# Fitting a helical minibinder to ThiS

How do you cover a patch of exposed hydrophobic side chains without stranding the polar groups around it? That was the problem posed by the sulfur carrier protein ThiS from Bacteroidota, where aliphatic residues on β-strands lie beside loop amides, open backbone and positive charges. The structures here are predictions, and changes in binding were judged by computation, with no bench experiments.

Target sequence: MTIILNNSPKEIAERATLESIVAAELGSKRNGVAVAVNNTVIPKTQHDSYIVQPNDTILIIKATQGG

Starting minibinder, 91 residues: SEEISEEEYEEIEEMFKEVKRNVKKQVKKAKAKAKTAEEVEKIKELVLKLVNAVFDDLMDELGINNPKFRKLVKKKAKKLAKEIIDEFFGQ

Here is the predicted structure of the unmutated complex.
Amino acid sequence: MTIILNNSPKEIAERATLESIVAAELGSKRNGVAVAVNNTVIPKTQHDSYIVQPNDTILIIKATQGG
Amino acid sequence: SEEISEEEYEEIEEMFKEVKRNVKKQVKKAKAKAKTAEEVEKIKELVLKLVNAVFDDLMDELGINNPKFRKLVKKKAKKLAKEIIDEFFGQ
């Protein structure tokens, strides 16, 4: 299914969790991260229960360099 | 440690620069797609929330628990978000 990740279209597995998308982008690192879906910030504790929907707009912001 | 060393302070300053670069990149793209005043206001609100959230997570990940320092970082984060908003949507 297609989503918009950081303003670019991306193909992902159906029923992917938000945690799986964030981990794929950043690795499993503790990096100072904030994630919004469709203009709503999703708390980190909810990433593993949020099921990504087709055409969701996801923004990932991180505070780390080169990481 | 409850006290912040000069090296830790410099690391945090570099992280503000990274967040600034990262958020500005995304705001530029979002502004290009925004067509209504409501969409613009949602972007501004999102910038404030995202910048605050990233620094809360950063301080938690680094084990920074000093409430006065956390308050200072959050104030600086809010100022950063407002600078970005003014740069792209200025009055």
């Amino acid at each position: 299914m297609t989503i918009i990740l950081n303003n670019s279209p991306k193909e992902i597995a159906e029923r992917a969790t938000l945690e799986s998308i964030v981990a794929a982008e950043l690795g499993s690192k503790r990096n100072g991260v904030a994630v919004a879906v469709n203009n709503t910030v999703i708390p980190k504790t909810q990433h593993d229960s949020y099921i990504v929907q087709p055409n969701d707009t996801i923004l990932i912001i991180k505070a780390t360099q080169g990481g | 440690s409850e006290e912040i060393s000069e090296e830790e302070y410099e690391e945090i300053e570099e992280m503000f620069k990274e967040v600034k670069r990262n958020v500005k990149k995304q705001v530029k793209k979002a502004k290009a797609k925004a067509k209504t005043a409501e969409e613009v206001e949602k972007i501004k609100e999102l910038v404030l929330k995202l910048v605050n959230a990233v620094f809360d997570d950063l301080m938690d990940e680094l084990g920074i628990n000093n409430p006065k320092f956390r308050k200072l970082v959050k104030k600086k984060a809010k100022k950063l978000a407002k600078e970005i908003i003014d740069e792209f949507f200025g009055q």

Binder helices 1 and 2 faced the target. Each design was made from, and compared with, the best one so far, which I call the template. Mutations always refer to the binder.

## 1. Glu18Ile and Leu46Tyr

Glu18 in helix 1 lay along target Ala63, Thr64 and Gln65, while Leu46 in helix 2 touched target Asn39 and Leu59. The design was predicted to bind far worse. It could not be placed reliably on the target, so there were no contacts to show which mutation was responsible.

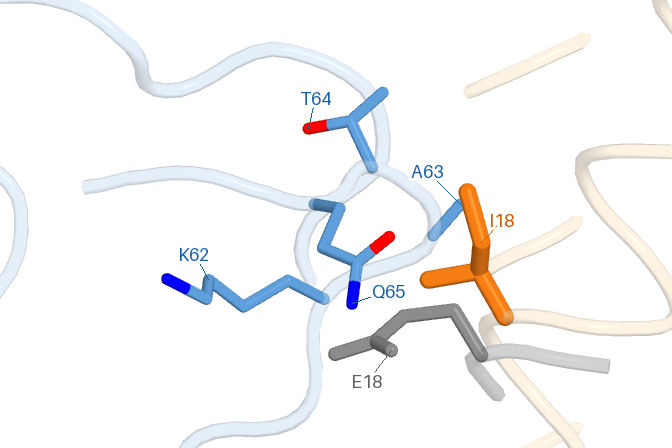
Glu18Ile beside target Ala63, Thr64 and Gln65, with the old side chain gray, the new one orange and target residues blue. Throughout, dashed lines are the polar contacts of just the one model drawn; the discussion ignores those that don't recur across predictions.

## 2. Gln26Arg, Asp57Asn and Glu61Thr

Gln26 in helix 1 hydrogen-bonded to target Asn7, and Asp57 and Glu61 in helix 2 both formed salt bridges with target Lys44. This combination underperformed badly in silico, with no dependable binding mode. Removing two acids and adding a base plausibly spoiled the charge match, although none of the mutations was tested alone.

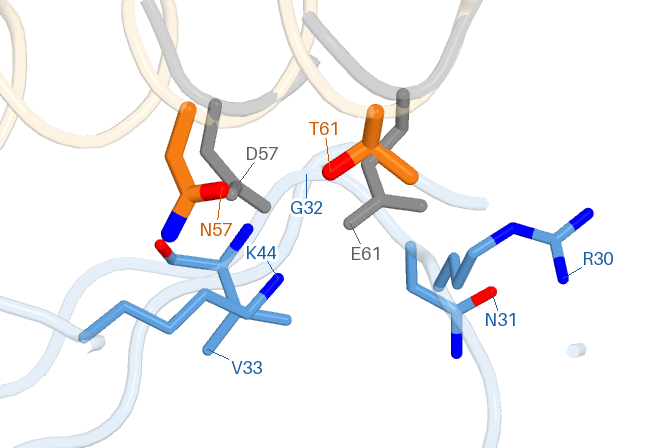
Asp57Asn and Glu61Thr, overlaid on the template's pose, near target Arg30, Gly32, Val33 and Lys44.

## 3. Glu18Lys and Leu50Glu

Glu18 bordered the target's C-terminal tail, and Leu50 in helix 2 sat among target Ala34, Val35, Ala36, Val41 and Ile61. The result was expected to be a much weaker binder, and its position on the target was uncertain. Burying a carboxylate in a nonpolar patch is costly and seems the likeliest cause, though the charge reversal at position 18 may have contributed.

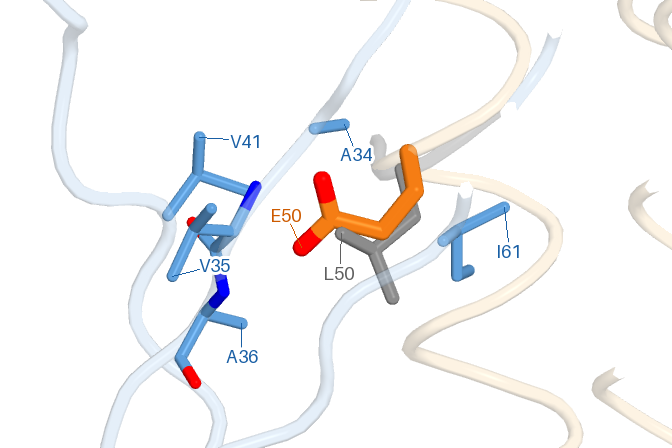
Leu50Glu among target Ala34, Val35, Ala36, Val41 and Ile61.

## 4. Gln26Glu, Leu50Phe and Val54Ala

All three original residues touched target Ile61, and Val54 in helix 2 also met target Gly32, Val33 and Lys62. Replacing them was computed to be highly unfavorable. No convincing complex emerged, perhaps because the hydrophobic center was reshaped just as a charge appeared beside it.

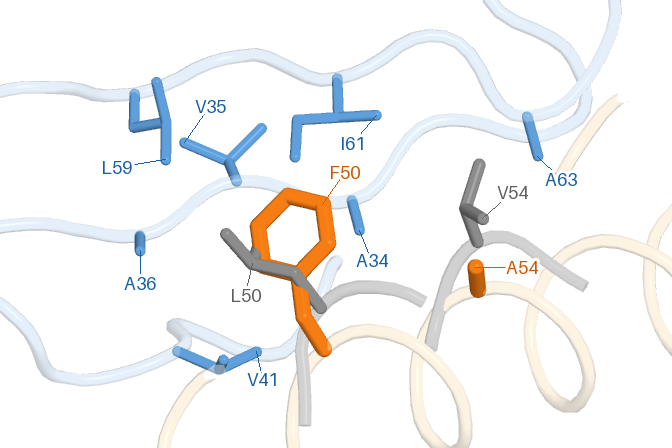
Leu50Phe and Val54Ala with target Ala34, Val41, Ile61 and Ala63.

## 5. Leu46Phe and Leu50Tyr

These leucines, a helical turn apart, covered the target from Asn39 and Leu59 across to Ala34. Making both aromatic was predicted to be severely damaging. The binder's placement became unreliable, and one inference is that the strand surface had too little room for two rigid rings.

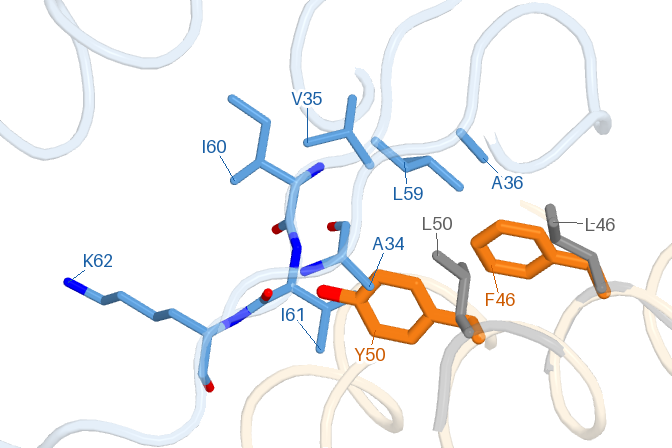
Leu46Phe and Leu50Tyr, superimposed on the template's pose, with target Ala34, Ala36, Leu59 and Ile61.

## 6. Lys29Arg and Leu50Trp

Lys29 in helix 1 rested against target Asn7, and Leu50 occupied the aliphatic patch. The pair was predicted to bind much worse, leaving the starting design as the template. With no trustworthy geometry to inspect, I suspect tryptophan's bulk more than the conservative exchange of bases.

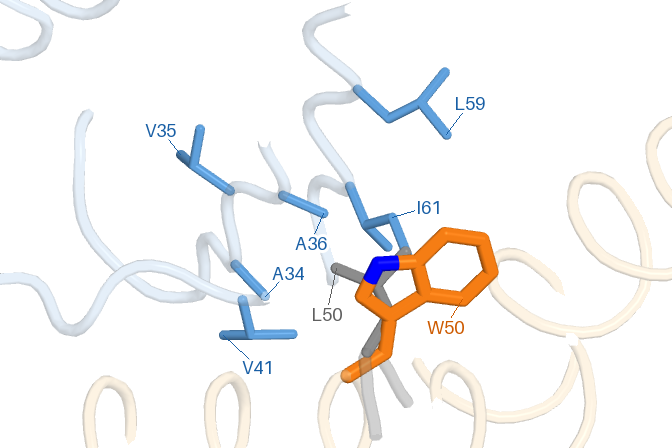
Leu50Trp with target Ala34, Ala36, Val41, Leu59 and Ile61.

## 7. Met15Asp and Ala30Leu

Both helix 1 positions were peripheral: Met15 grazed target Ala63, and Ala30 grazed target Asn7. This design outperformed the template in silico and replaced it. Asp15 made fuller contact with target Ala63, while Leu30 only brushed target Asn7 and Leu59. Elsewhere, binder Glu18 gained a hydrogen bond to target Gln65 and binder Glu61 reached target Asn31, so the benefit may have come from a small shift in seating.

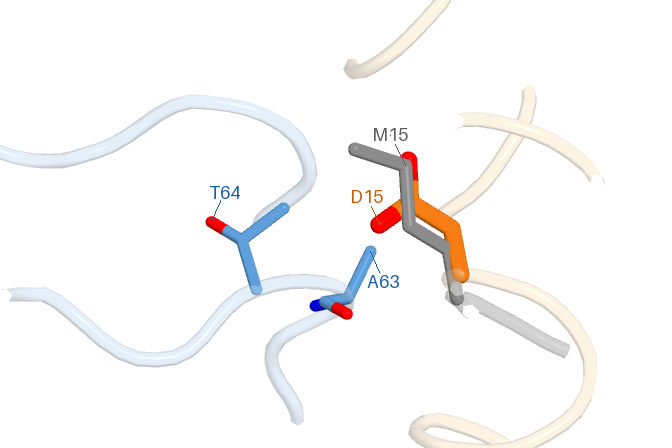
Met15Asp next to target Ala63 and Thr64.

## 8. Asn22Gln and Val54Ala

Asn22 in helix 1 scarcely reached target Ile61 and Lys62, whereas Val54 nestled against target Gly32, Val33, Lys62 and Ala63. The mutations were computed to be unfavorable and were dropped. Gln22 met target Ile61 and hydrogen-bonded to the Lys62 backbone, but Ala54 kept only glancing contacts. The lost valine packing probably outweighed any gain.

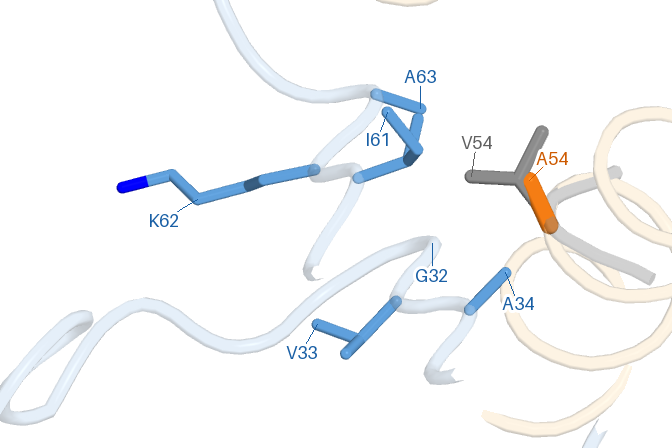
Val54Ala between target Gly32 to Ala34 and Ile61 to Ala63.

## 9. Glu18Asn, Val54Ala and Leu58Ala

Glu18 hydrogen-bonded to target Gln65, Val54 spanned the gap between target Val33 and Ala63, and Leu58 in helix 2 leaned on target Asn31 and Gly32. The design was expected to be a weaker binder. Asn18 found a hydrogen bond to the backbone of target Ala63, but both alanines fell nearly out of reach of the target, which likely left helix 2 underpacked.

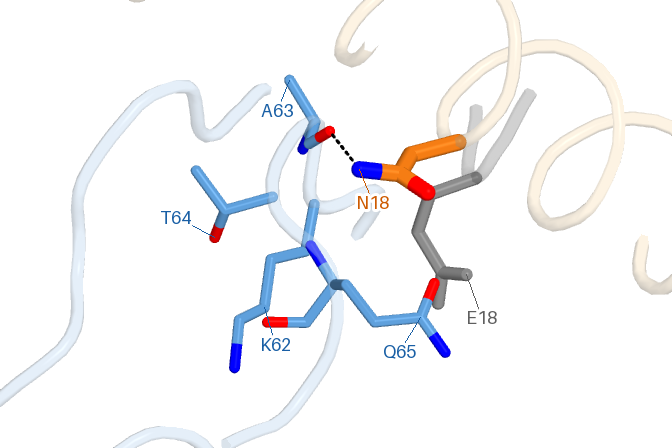
Glu18Asn alongside target Lys62 to Gln65.

## 10. Glu18Asn, Lys49Gly and Leu58Ala

Glu18 again started against target Ala63 and Gln65, and Leu58 against target Asn31 and Gly32. Lys49 in helix 2 just skimmed target Val41. Predicted to bind better, this design became the template.

Asn18 bonded to the backbone of target Ala63, a good partner for a short, neutral amide, while Gly49 and Ala58 made little contact. Binder Leu50 and Val54 picked up target Val35 and Ala34, respectively. Design 9 shared two of these mutations, so the difference lay in keeping Val54, adding Gly49, or both.

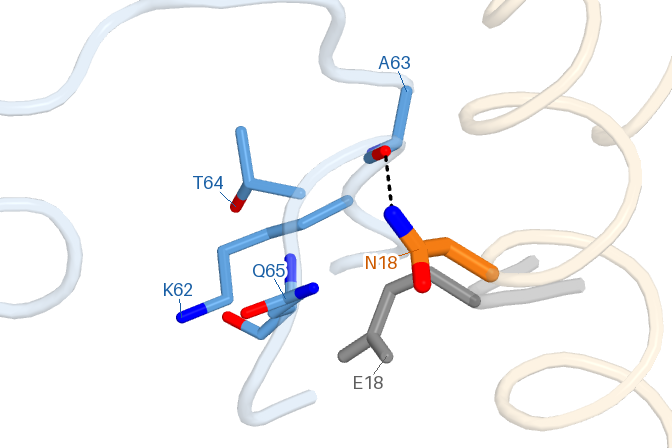
Glu18Asn with target Ala63, Thr64 and Gln65.

## 11. Val54Leu and Ala58Asn

Val54 now touched target Gly32, Val33, Ala34, Ile61 and Ala63, and Ala58 hovered near target Gly32 and Ala63. The pair underperformed in silico. Asn58 hydrogen-bonded to target Lys44 and the Val33 backbone, but binder Asp57 lost its own bond to that backbone, and Leu54 no longer lay against target Gly32 or Val33. The larger side chains seem to have made new interactions at the expense of existing ones.

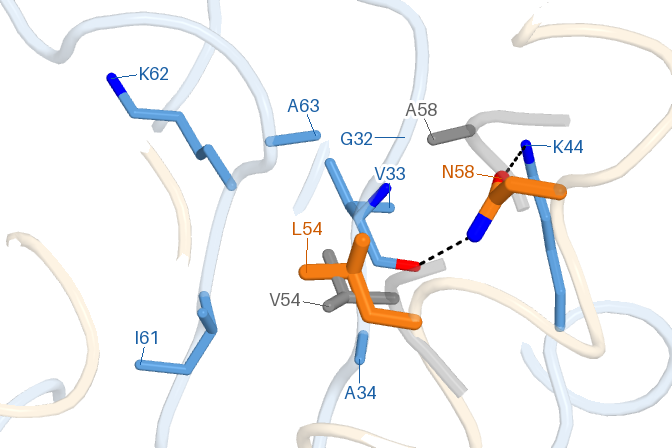
Val54Leu and Ala58Asn near target Gly32, Val33, Lys44 and Ile61.

## 12. Glu14Lys and Val54Ala

Glu14 in helix 1 had only marginal contact with target Gln65, while Val54 was seated between target Val33 and Ile61. These mutations were predicted to be damaging. Lys14 merely grazed target Ala63, and Ala54 again sat loosely. Every design containing Val54Ala had lost ground, which pointed to the missing methyl groups, though the mutation always had company.

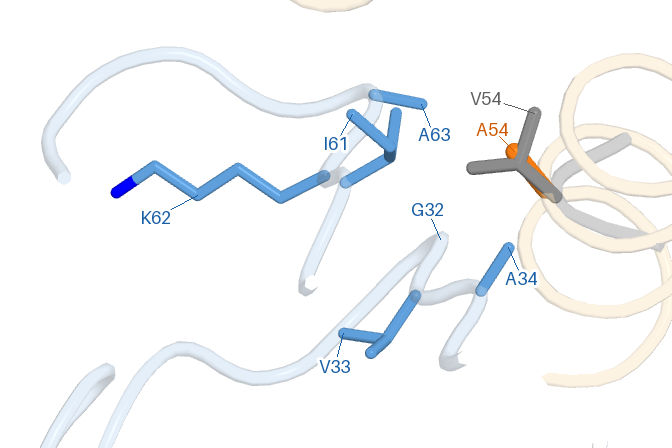
Val54Ala facing target Val33, Ala34, Ile61 and Ala63.

## 13. Arg21Leu and Asn22Tyr

In helix 1, Arg21 lightly touched target Gln65, and Asn22 bonded to the backbone of target Lys62 while contacting target Gly67. The design was predicted to bind worse. Leu21 had no consistent partner, and Tyr22 bonded to the backbone of target Ile60 and lay against target Ile61 and Gln65. Binder Neighbor Asn18 lost packing with target Ala63 and Thr64, suggesting that the ring disturbed the fit of the tail.

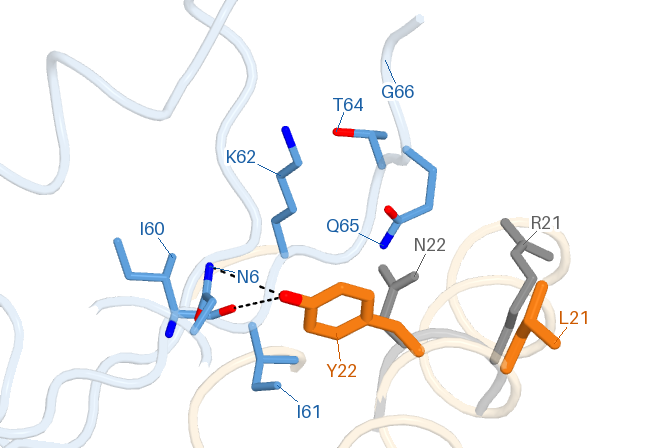
Arg21Leu and Asn22Tyr near target Ile60, Ile61, Lys62 and Gln65.

## 14. Asp15Thr, Lys29His and Leu50Phe

Asp15 contacted target Ala63, Lys29 met target Asn7, and Leu50 covered the patch that includes target Val41. Together the mutations were computed to be unfavorable. Thr15 loosened its contact, His29 kept its partner, and Phe50 traded target Val41 for Leu59. Binder Val54 also lost target Ala34 and Ile61, so the ring may have been accommodated at a cost to nearby packing.

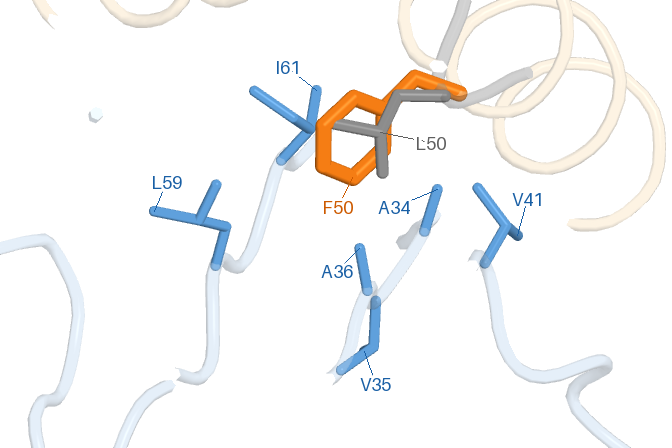
Leu50Phe over target Ala34, Ala36, Val41, Leu59 and Ile61.

## 15. Glu14Arg and Val54Asn

Glu14 sat at the rim near target Gln65, and Val54 lay between target Ala34 and Ile61. This design was expected to be a weaker binder. Arg14 made no lasting contact. Asn54 touched target Val33 and Ala34 and bonded to the backbone of target Ile61, which probably did not repay the cost of taking an amide out of water.

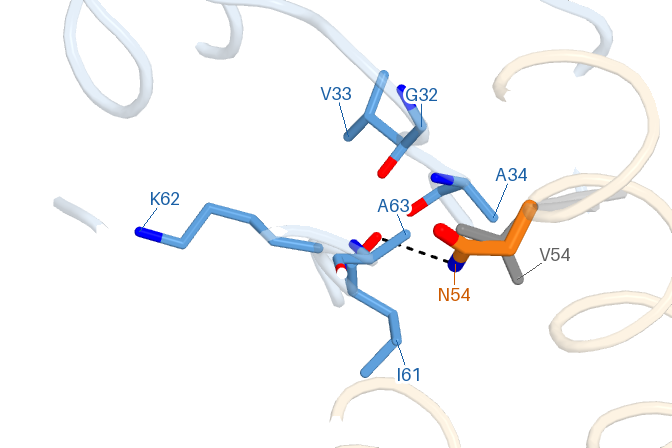
Val54Asn with target Val33, Ala34 and Ile61.

## 16. Asn22Gln and Phe55Met

Asn22 bonded to the backbone of target Lys62, while Phe55 in helix 2 had no regular contact with the target. The pair was predicted to be advantageous, and both mutations were kept.

Gln22 preserved the backbone bond and, being a methylene longer, also lay against target Ile61. Binder Val19 moved from target Ala63 to Ile61, and binder Arg21 gained a hydrogen bond to target Gln65. Met55 stayed off the interface but could have altered helix packing, so the credit cannot be divided.

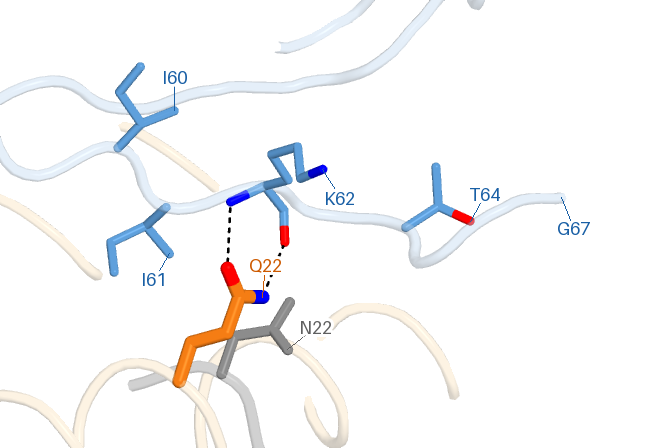
Asn22Gln beside target Ile61, Lys62 and Gly67.

## What this target wants from a binder

Design 16 was the best overall and was predicted to bind far better than the start. It carried Met15Asp, Glu18Asn, Asn22Gln, Ala30Leu, Lys49Gly, Phe55Met and Leu58Ala.

Final sequence: SEEISEEEYEEIEEDFKNVKRQVKKQVKKLKAKAKTAEEVEKIKELVLGLVNAVMDDAMDELGINNPKFRKLVKKKAKKLAKEIIDEFFGQ

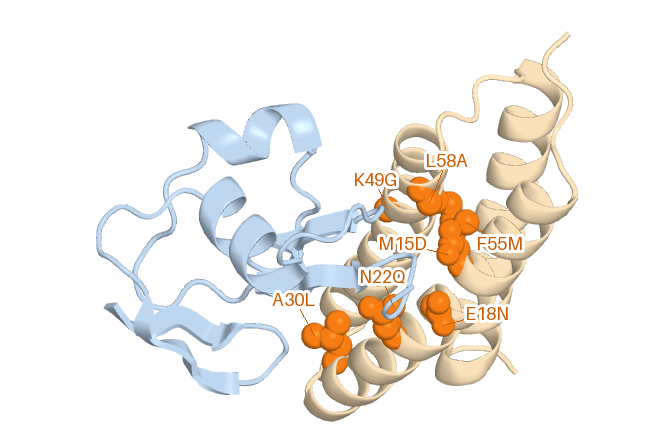
The final complex, with the target pale blue, the binder pale orange and side chains that differ from the start as orange spheres.

At the center, the predictions favored moderately sized aliphatic side chains: binder Leu50 against target Ala34, Val41 and Ile61, and binder Val54 between the target strands bearing Val33 and Ile61. Binder Val19 and Val23 completed the cover of target Ile61, with binder Leu46 beside target Asn39.

Around that center, they favored amides that could reach polar partners, with binder Asn18 and Gln22 bonding to the backbone of target Ala63 and Lys62, and binder Gln26 to target Asn7. The basic edge was met by acids: binder Asp57 and Glu61 paired with target Lys44, and Glu61 also with target Arg30.

The predictions disfavored designs with an aromatic or acidic residue at binder position 50, a ring at 46 or 22, a smaller, larger or polar replacement for Val54, or loss of the acidic pair. Because mutations always came in groups, these are patterns across designs. New hydrogen bonds accompanied predicted gains only when Leu50 and Val54 stayed in place.